A tyrosine on one of the target's helices sits at the centre of this binding site, with a methionine and a glutamate to one side and a second tyrosine next door. The target is the UPF0147 protein ENI52_05330 from Thermoplasmata, or possibly one domain of it, and the binder is a nanobody. Every structure and outcome here is computed, with binding predicted from a model's score for the interface.

Target sequence: MKDEDLKKVFKMLDELSNDISVPRNIRRKAEEAKNILTGKEEPIDVRIASIISMFEELLSDPNIPTHGRTAIYYIISSLDSLTTS

Starting nanobody: QVQLQESGGGLVQAGGSLRLSCAVSGSSFTNSLFGWYRQAPGKQREFVASIFARTLRKYRDSVKGRFTISRDNAKNTVYLQMNSLKPEDTAVYYCNAQVFTYGGGFSSDDYWGQGTQVTVSS

Residues are numbered sequentially along each chain, not by an antibody scheme. The central tyrosine is the target's Tyr74, met by Phe100, Tyr102 and Phe106 of the nanobody's CDR3 loop. CDR1 and CDR2 cover the neighbouring surface, from the target's Tyr73 to Asp80. Each mutant is built on the best design so far, called the reference, and compared with it. Swaps are always in the nanobody.

## Arg54Asn

Arg54 in CDR2 forms a salt bridge with the target's Asp80. Replacing it with asparagine is predicted to be neutral, and the reference stays. Asn54 makes no lasting contact, which suggests the bridge contributes little, as is common for charge pairs exposed to water.

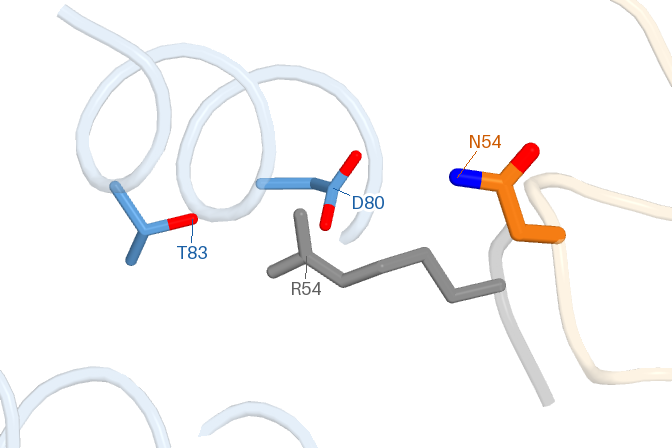
Arg54Asn near the target's Asp80 and Thr83, with the old side chain in gray, the new one in orange and target residues in blue. In every panel, a dashed line is a polar contact in that particular model; the discussion ignores those that don't recur across predictions.

## Tyr102Asn

Tyr102 in CDR3 lies against the target's Met12, Glu15 and Tyr74, and hydrogen bonds to Glu15. The swap is a predicted loss. The model cannot place the mutant reliably, probably because asparagine lacks both the ring's surface and the reach of its hydroxyl.

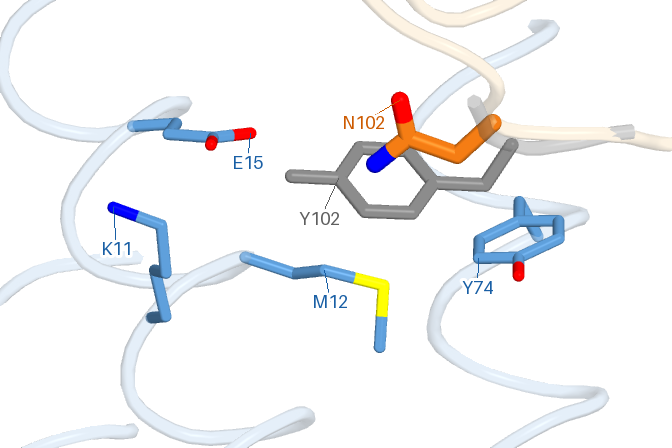
Tyr102Asn beside the target's Lys11, Met12, Glu15 and Tyr74.

## Phe34Val

Phe34 in CDR1 has no persistent contact with the target. Valine here is predicted to be neutral and is not kept. It also stays clear of the target, although the nanobody's Ala53 now meets Asp80.

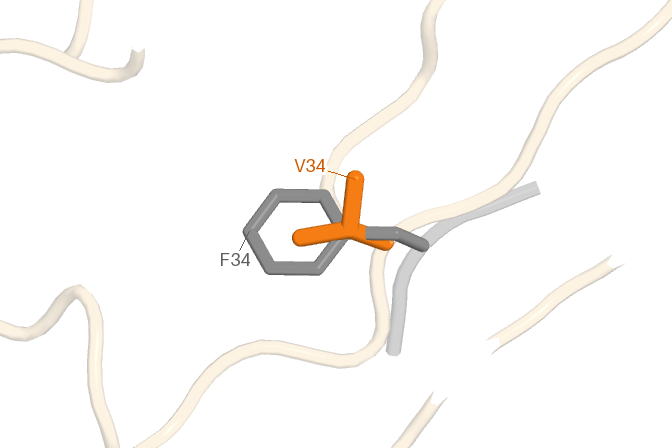
Phe34Val, with no target residue close enough to be drawn.

## Arg54Leu/Phe106Glu

Arg54 pairs with the target's Asp80, while Phe106 in CDR3 rests among Met12, Ala71, Tyr74 and Ile75. This mutant is a far poorer predicted binder, with no dependable pose. Since Arg54 was replaceable earlier, the likelier cause is glutamate's charge in a hydrophobic patch, though neither swap is tested alone.

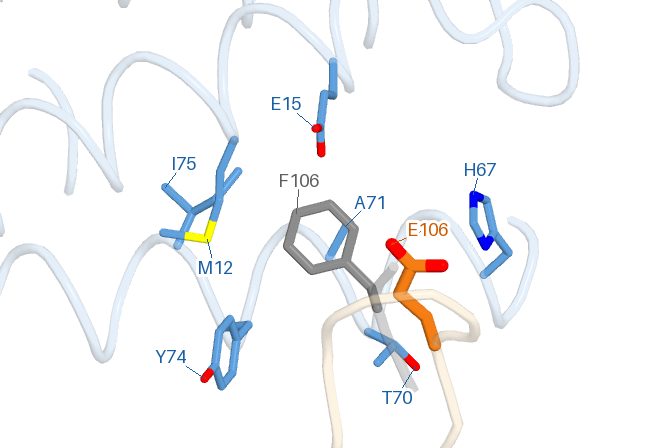
Phe106Glu among the target's Met12, Ala71, Tyr74 and Ile75.

## Phe52Leu/Lys58Asp

In CDR2, Phe52 sits against the target's Tyr73 and Ile76, and Lys58 grazes Leu59. The pair is a predicted gain and becomes the reference.

Leu52 keeps the same partners, while Asp58 makes no stable contact. The nanobody's Asn31 now reaches Tyr74 and hydrogen bonds to Ser78, Ala53 meets Asp80, and Phe106 leaves Ile75. A smaller residue at 52 may let the loops settle differently, but the credit cannot be divided between the swaps.

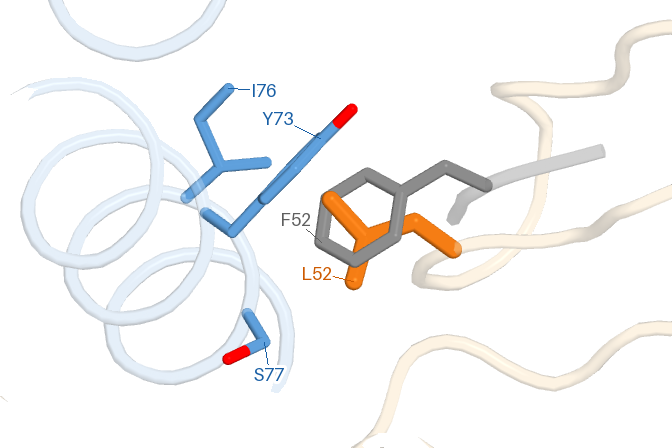
Phe52Leu next to the target's Tyr73, Ile76 and Ser77.

## Arg54Ser/Phe100Ala

In this reference, Arg54 bridges to the target's Asp80, hydrogen bonds to Thr83 and touches Thr84. Phe100 in CDR3 nestles against Thr70, Tyr73 and Tyr74. The result is a large predicted loss, with no clear pose. Removing a ring from the middle of the interface probably matters more than losing the arginine.

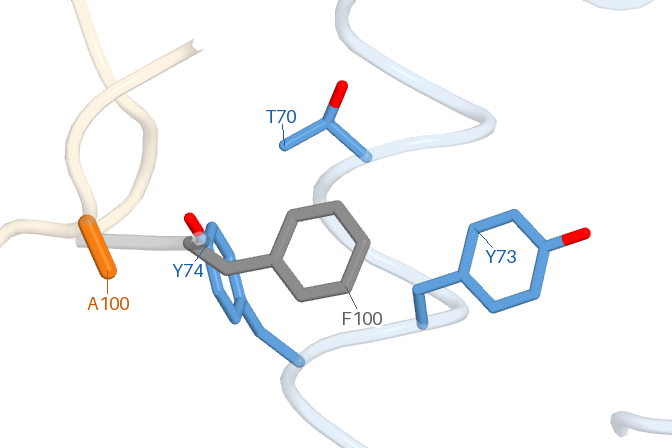
Phe100Ala facing the target's Thr70, Tyr73 and Tyr74.

## Leu56Phe

Leu56 in CDR2 only brushes the target's Glu56 and Leu59. Phenylalanine is predicted to be neutral, so leucine stays. The ring engages both residues more fully, but the nanobody's Asn31 loses its bond to Ser78 and Phe100 leaves Thr70, perhaps cancelling the benefit.

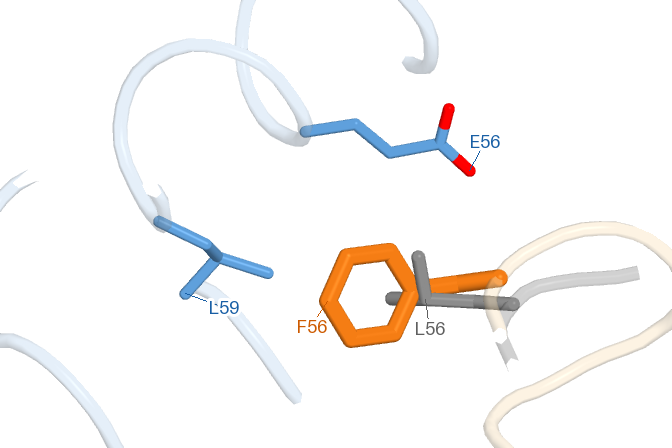
Leu56Phe beside the target's Glu56 and Leu59.

## Leu56Ala/Ser108Thr

Both original residues touch lightly, Leu56 at the target's Glu56 and Leu59, and CDR3's Ser108 at Thr70. The mutant is far inferior by the score and cannot be placed with confidence. Such faint contacts do not explain so large a drop.

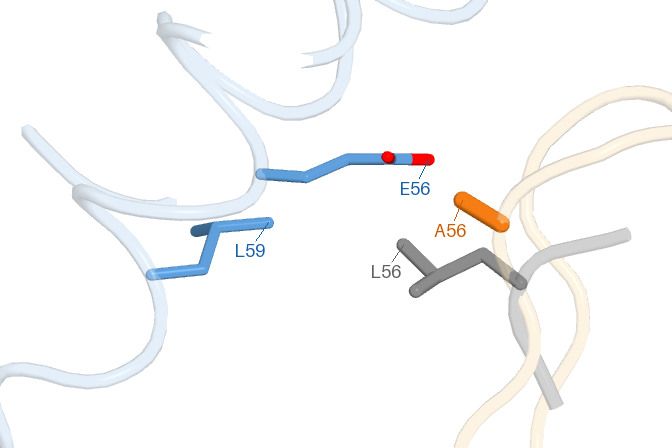
Leu56Ala near the target's Glu56 and Leu59.

## Thr101Leu/Tyr102Arg

Thr101 in CDR3 skims the target's Tyr74, and Tyr102 covers Met12, Glu15 and Tyr74. Changing both is predicted to be strongly deleterious. No reliable pose emerges. Arginine could in principle pair with Glu15, but as with asparagine, the missing ring may be what counts. Leu101 could add to the damage.

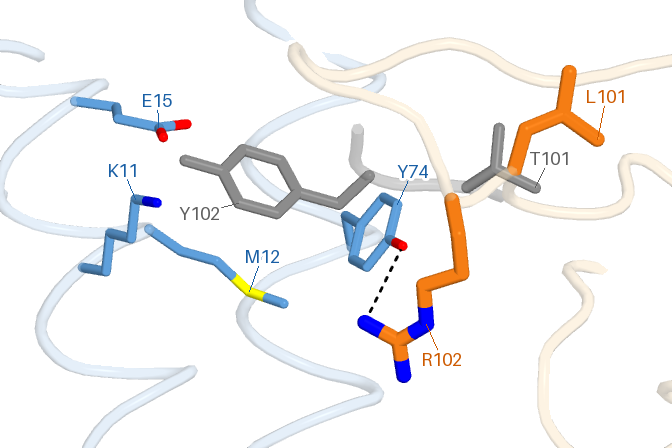
Thr101Leu/Tyr102Arg by the target's Lys11, Met12, Glu15 and Tyr74.

## Asn31Thr/Ser108Ala

Asn31 in CDR1 touches the target's Tyr74 and hydrogen bonds to Ser77 and Ser78, while Ser108 grazes Thr70. This mutant is a poorer predicted binder. Ala108 keeps that light touch, but Thr31 holds only Ser77, through packing and a backbone hydrogen bond. Threonine's shorter reach is a plausible cause.

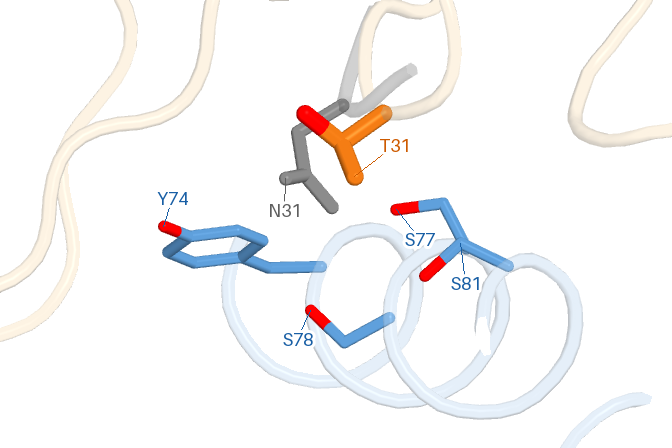
Asn31Thr near the target's Tyr74, Ser77, Ser78 and Ser81.

## Phe100Gly/Ser108Arg

Phe100 fits against the target's Thr70, Tyr73 and Tyr74, with Ser108 at the edge of Thr70. The swaps bring a large predicted loss and leave the pose uncertain. A second steep fall without Phe100 points to its ring, though a bulky Arg108 might also interfere.

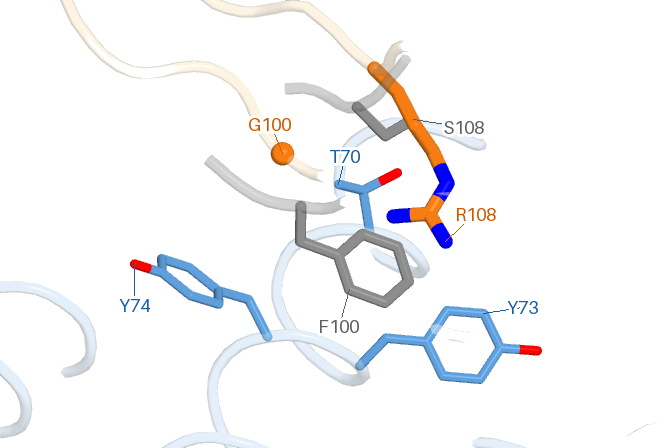
Phe100Gly/Ser108Arg laid onto the reference's pose, with the target's Thr70, Tyr73 and Tyr74.

## Leu52Ser/Ser108Gly

Leu52 contacts the target's Tyr73 and Ile76, and Ser108 lies just within reach of Thr70. By the score, the mutant is far inferior, and the model finds no convincing pose. Small, polar serine probably leaves that hydrophobic surface uncovered, while glycine may loosen CDR3.

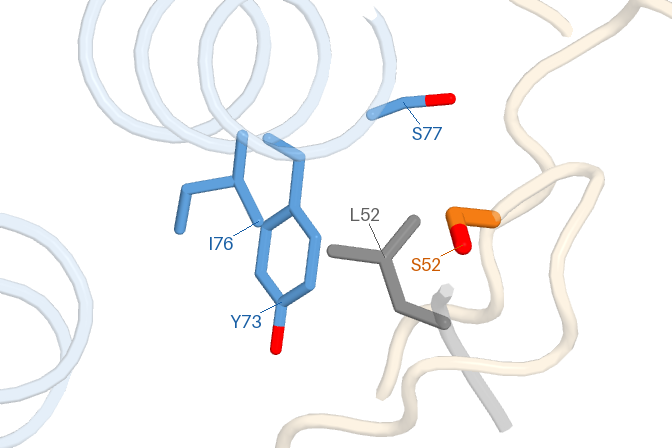
Leu52Ser opposite the target's Tyr73, Ile76 and Ser77.

## Asn31His

Asn31 touches the target's Tyr74 and hydrogen bonds to Ser77 and Ser78. Histidine is predicted to be beneficial, and this mutant becomes the reference.

His31 lies against all of these residues and keeps the bond to Ser77. The nanobody's Leu56 also reaches Ile76, and Phe106 reaches Thr70. A flat ring that can hydrogen bond seems well suited to a surface of tyrosine and serines.

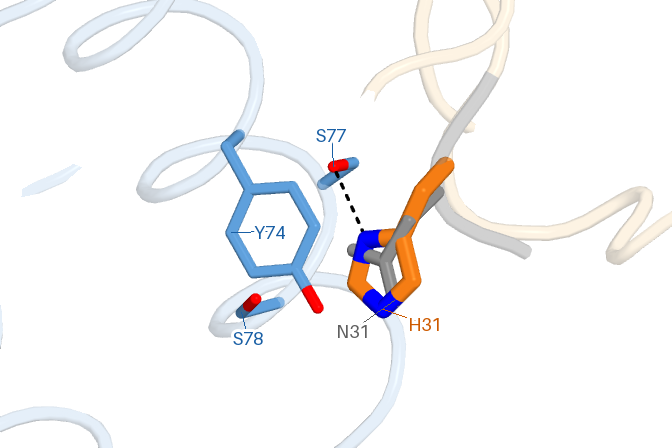
Asn31His against the target's Tyr74, Ser77 and Ser78.

## Ala53Tyr

Ala53 in CDR2 rests on the target's Asp80. Tyrosine here is a predicted loss. It adds contact with Ser81, and the nanobody's Leu52, Arg54 and Thr55 gain contacts with Ser77, Thr84 and Asp80 respectively. These additions do not explain the decline.

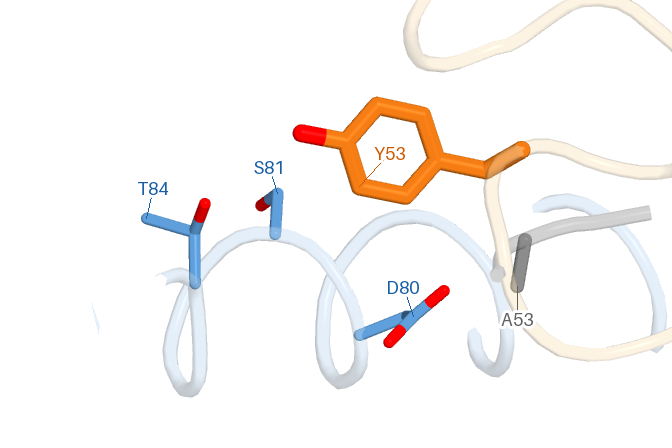
Ala53Tyr beside the target's Asp80, Ser81 and Thr84.

## Ala53Lys

The same alanine, next to the target's Asp80, now becomes lysine. The mutant is inferior by the score. Lys53 touches Ser77 and Asp80 and hydrogen bonds to Ser81, while the nanobody's Leu52 gains Ser77 and Phe106 regains Ile75. No salt bridge forms with Asp80, so the charge may be shedding water for little return.

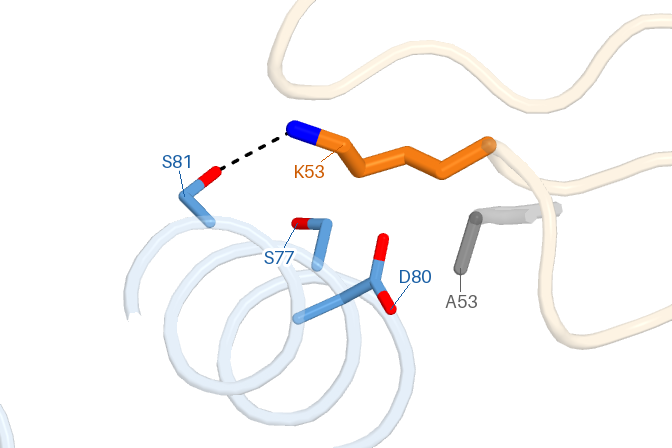
Ala53Lys near the target's Ser77, Asp80 and Ser81.

## Ala53Ile

Isoleucine next replaces Ala53 and its contact with the target's Asp80. It gives a better predicted binder, which becomes the reference.

Ile53 keeps Asp80 and reaches Ile76, a hydrophobic partner that tyrosine and lysine both missed. That contact is the likely source of the gain, which comes even as the nanobody's Arg54 lets go of Asp80 and Thr83.

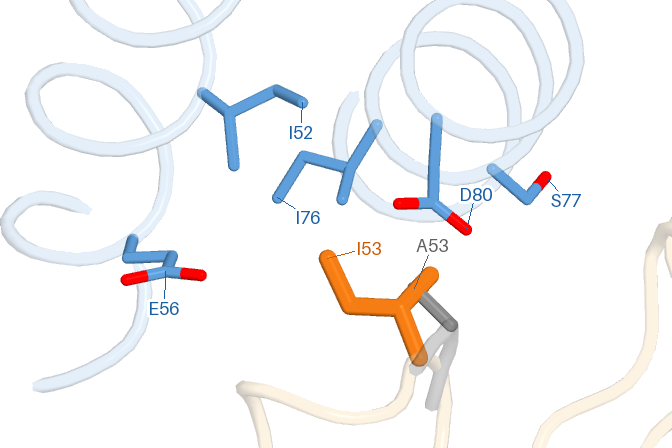
Ala53Ile with the target's Ile52, Glu56, Ile76, Ser77 and Asp80.

## Leu52Tyr/Leu56Pro

Leu52 sits against the target's Tyr73 and Ile76, and Leu56 against Glu56. Together the swaps are predicted to be strongly deleterious.

Tyr52 keeps its partners and adds hydrogen bonds to Ser77 and the backbone of Tyr73. The nanobody's Arg54 bridges to Asp80 again and Phe106 regains Ile75, but Pro56 loses contact and Ile53 shifts from Ile76 to Ser77. Proline may distort CDR2, or tyrosine may crowd it.

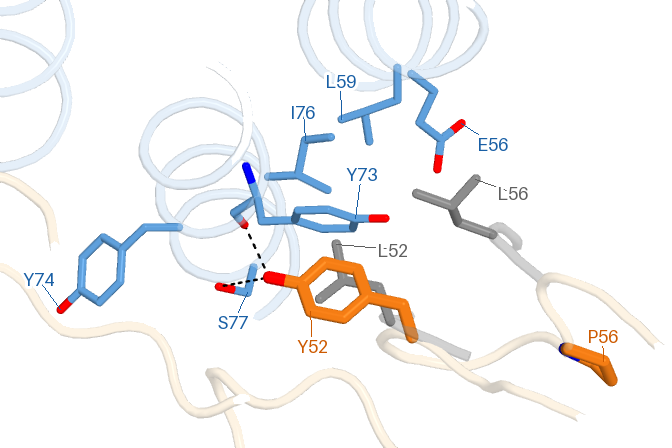
Leu52Tyr/Leu56Pro near the target's Glu56, Leu59, Tyr73, Ile76 and Ser77.

## Phe106Ile

Phe106 spans the target's Met12, Thr70, Ala71 and Tyr74. With isoleucine, the nanobody is a poorer predicted binder. Ile106 keeps the other contacts but falls short of Met12, suggesting that this spot needs size as well as hydrophobicity.

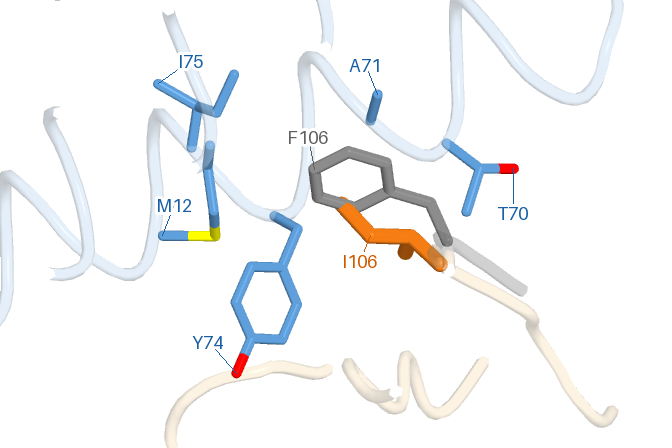
Phe106Ile among the target's Met12, Thr70, Ala71, Tyr74 and Ile75.

## Ser28Asp

Ser28 in CDR1 makes no sustained contact with the target. Aspartate is predicted to be neutral and is not carried forward. It stays off the surface too, while the nanobody's His31 moves its hydrogen bond from Ser77 to Ser78.

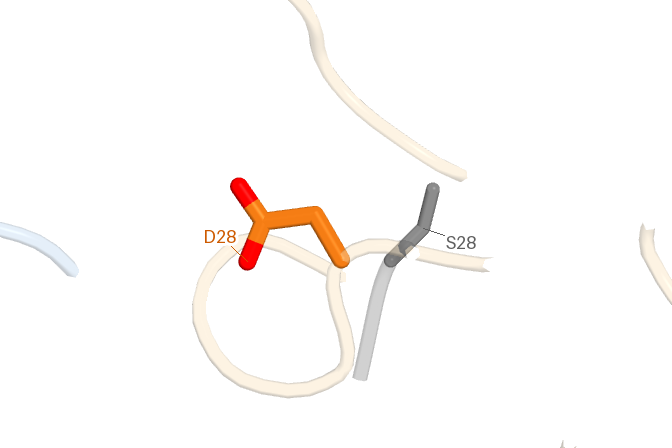
Ser28Asp, with no target residue near enough to be drawn.

## What this target wants

The best design carries Asn31His/Phe52Leu/Ala53Ile/Lys58Asp. It is a far better predicted binder than the starting nanobody, and its interface is modelled with confidence.

Final nanobody: QVQLQESGGGLVQAGGSLRLSCAVSGSSFTHSLFGWYRQAPGKQREFVASILIRTLRDYRDSVKGRFTISRDNAKNTVYLQMNSLKPEDTAVYYCNAQVFTYGGGFSSDDYWGQGTQVTVSS

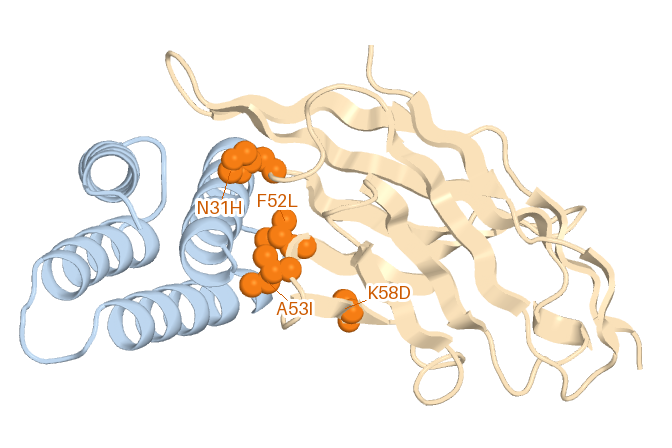
The final complex, with the target in pale blue, the nanobody in pale orange and the side chains that differ from the start as orange spheres.

The predictions favor aromatic CDR3 side chains around the target's Tyr74. Phe100 also covers Thr70 and Tyr73, Tyr102 joins packing on Met12 with a hydrogen bond to Glu15, and Phe106 reaches from Thr70 to Met12. The case is clearest for 102 and 106, where single swaps were tested.

In CDR1, they favor histidine at 31, a polar ring for the target's Tyr74, Ser77 and Ser78. Leu33 rests on Tyr73 but was never varied. In CDR2, they favor medium-sized hydrophobic residues, with Leu52 and Ile53 on the target's Ile76 and leucine or phenylalanine at 56. The salt bridge from Arg54 appears dispensable, and Asp58 was never tested alone.

They argue against replacing the CDR3 rings with small or charged residues, and against tyrosine or lysine at 53. Serine or tyrosine at 52 and alanine or proline at 56 also call for caution, though each was seen only in a double mutant. Extra polar contacts do not reliably improve predicted binding, which seems to depend more on a close fit over the target's hydrophobic surface.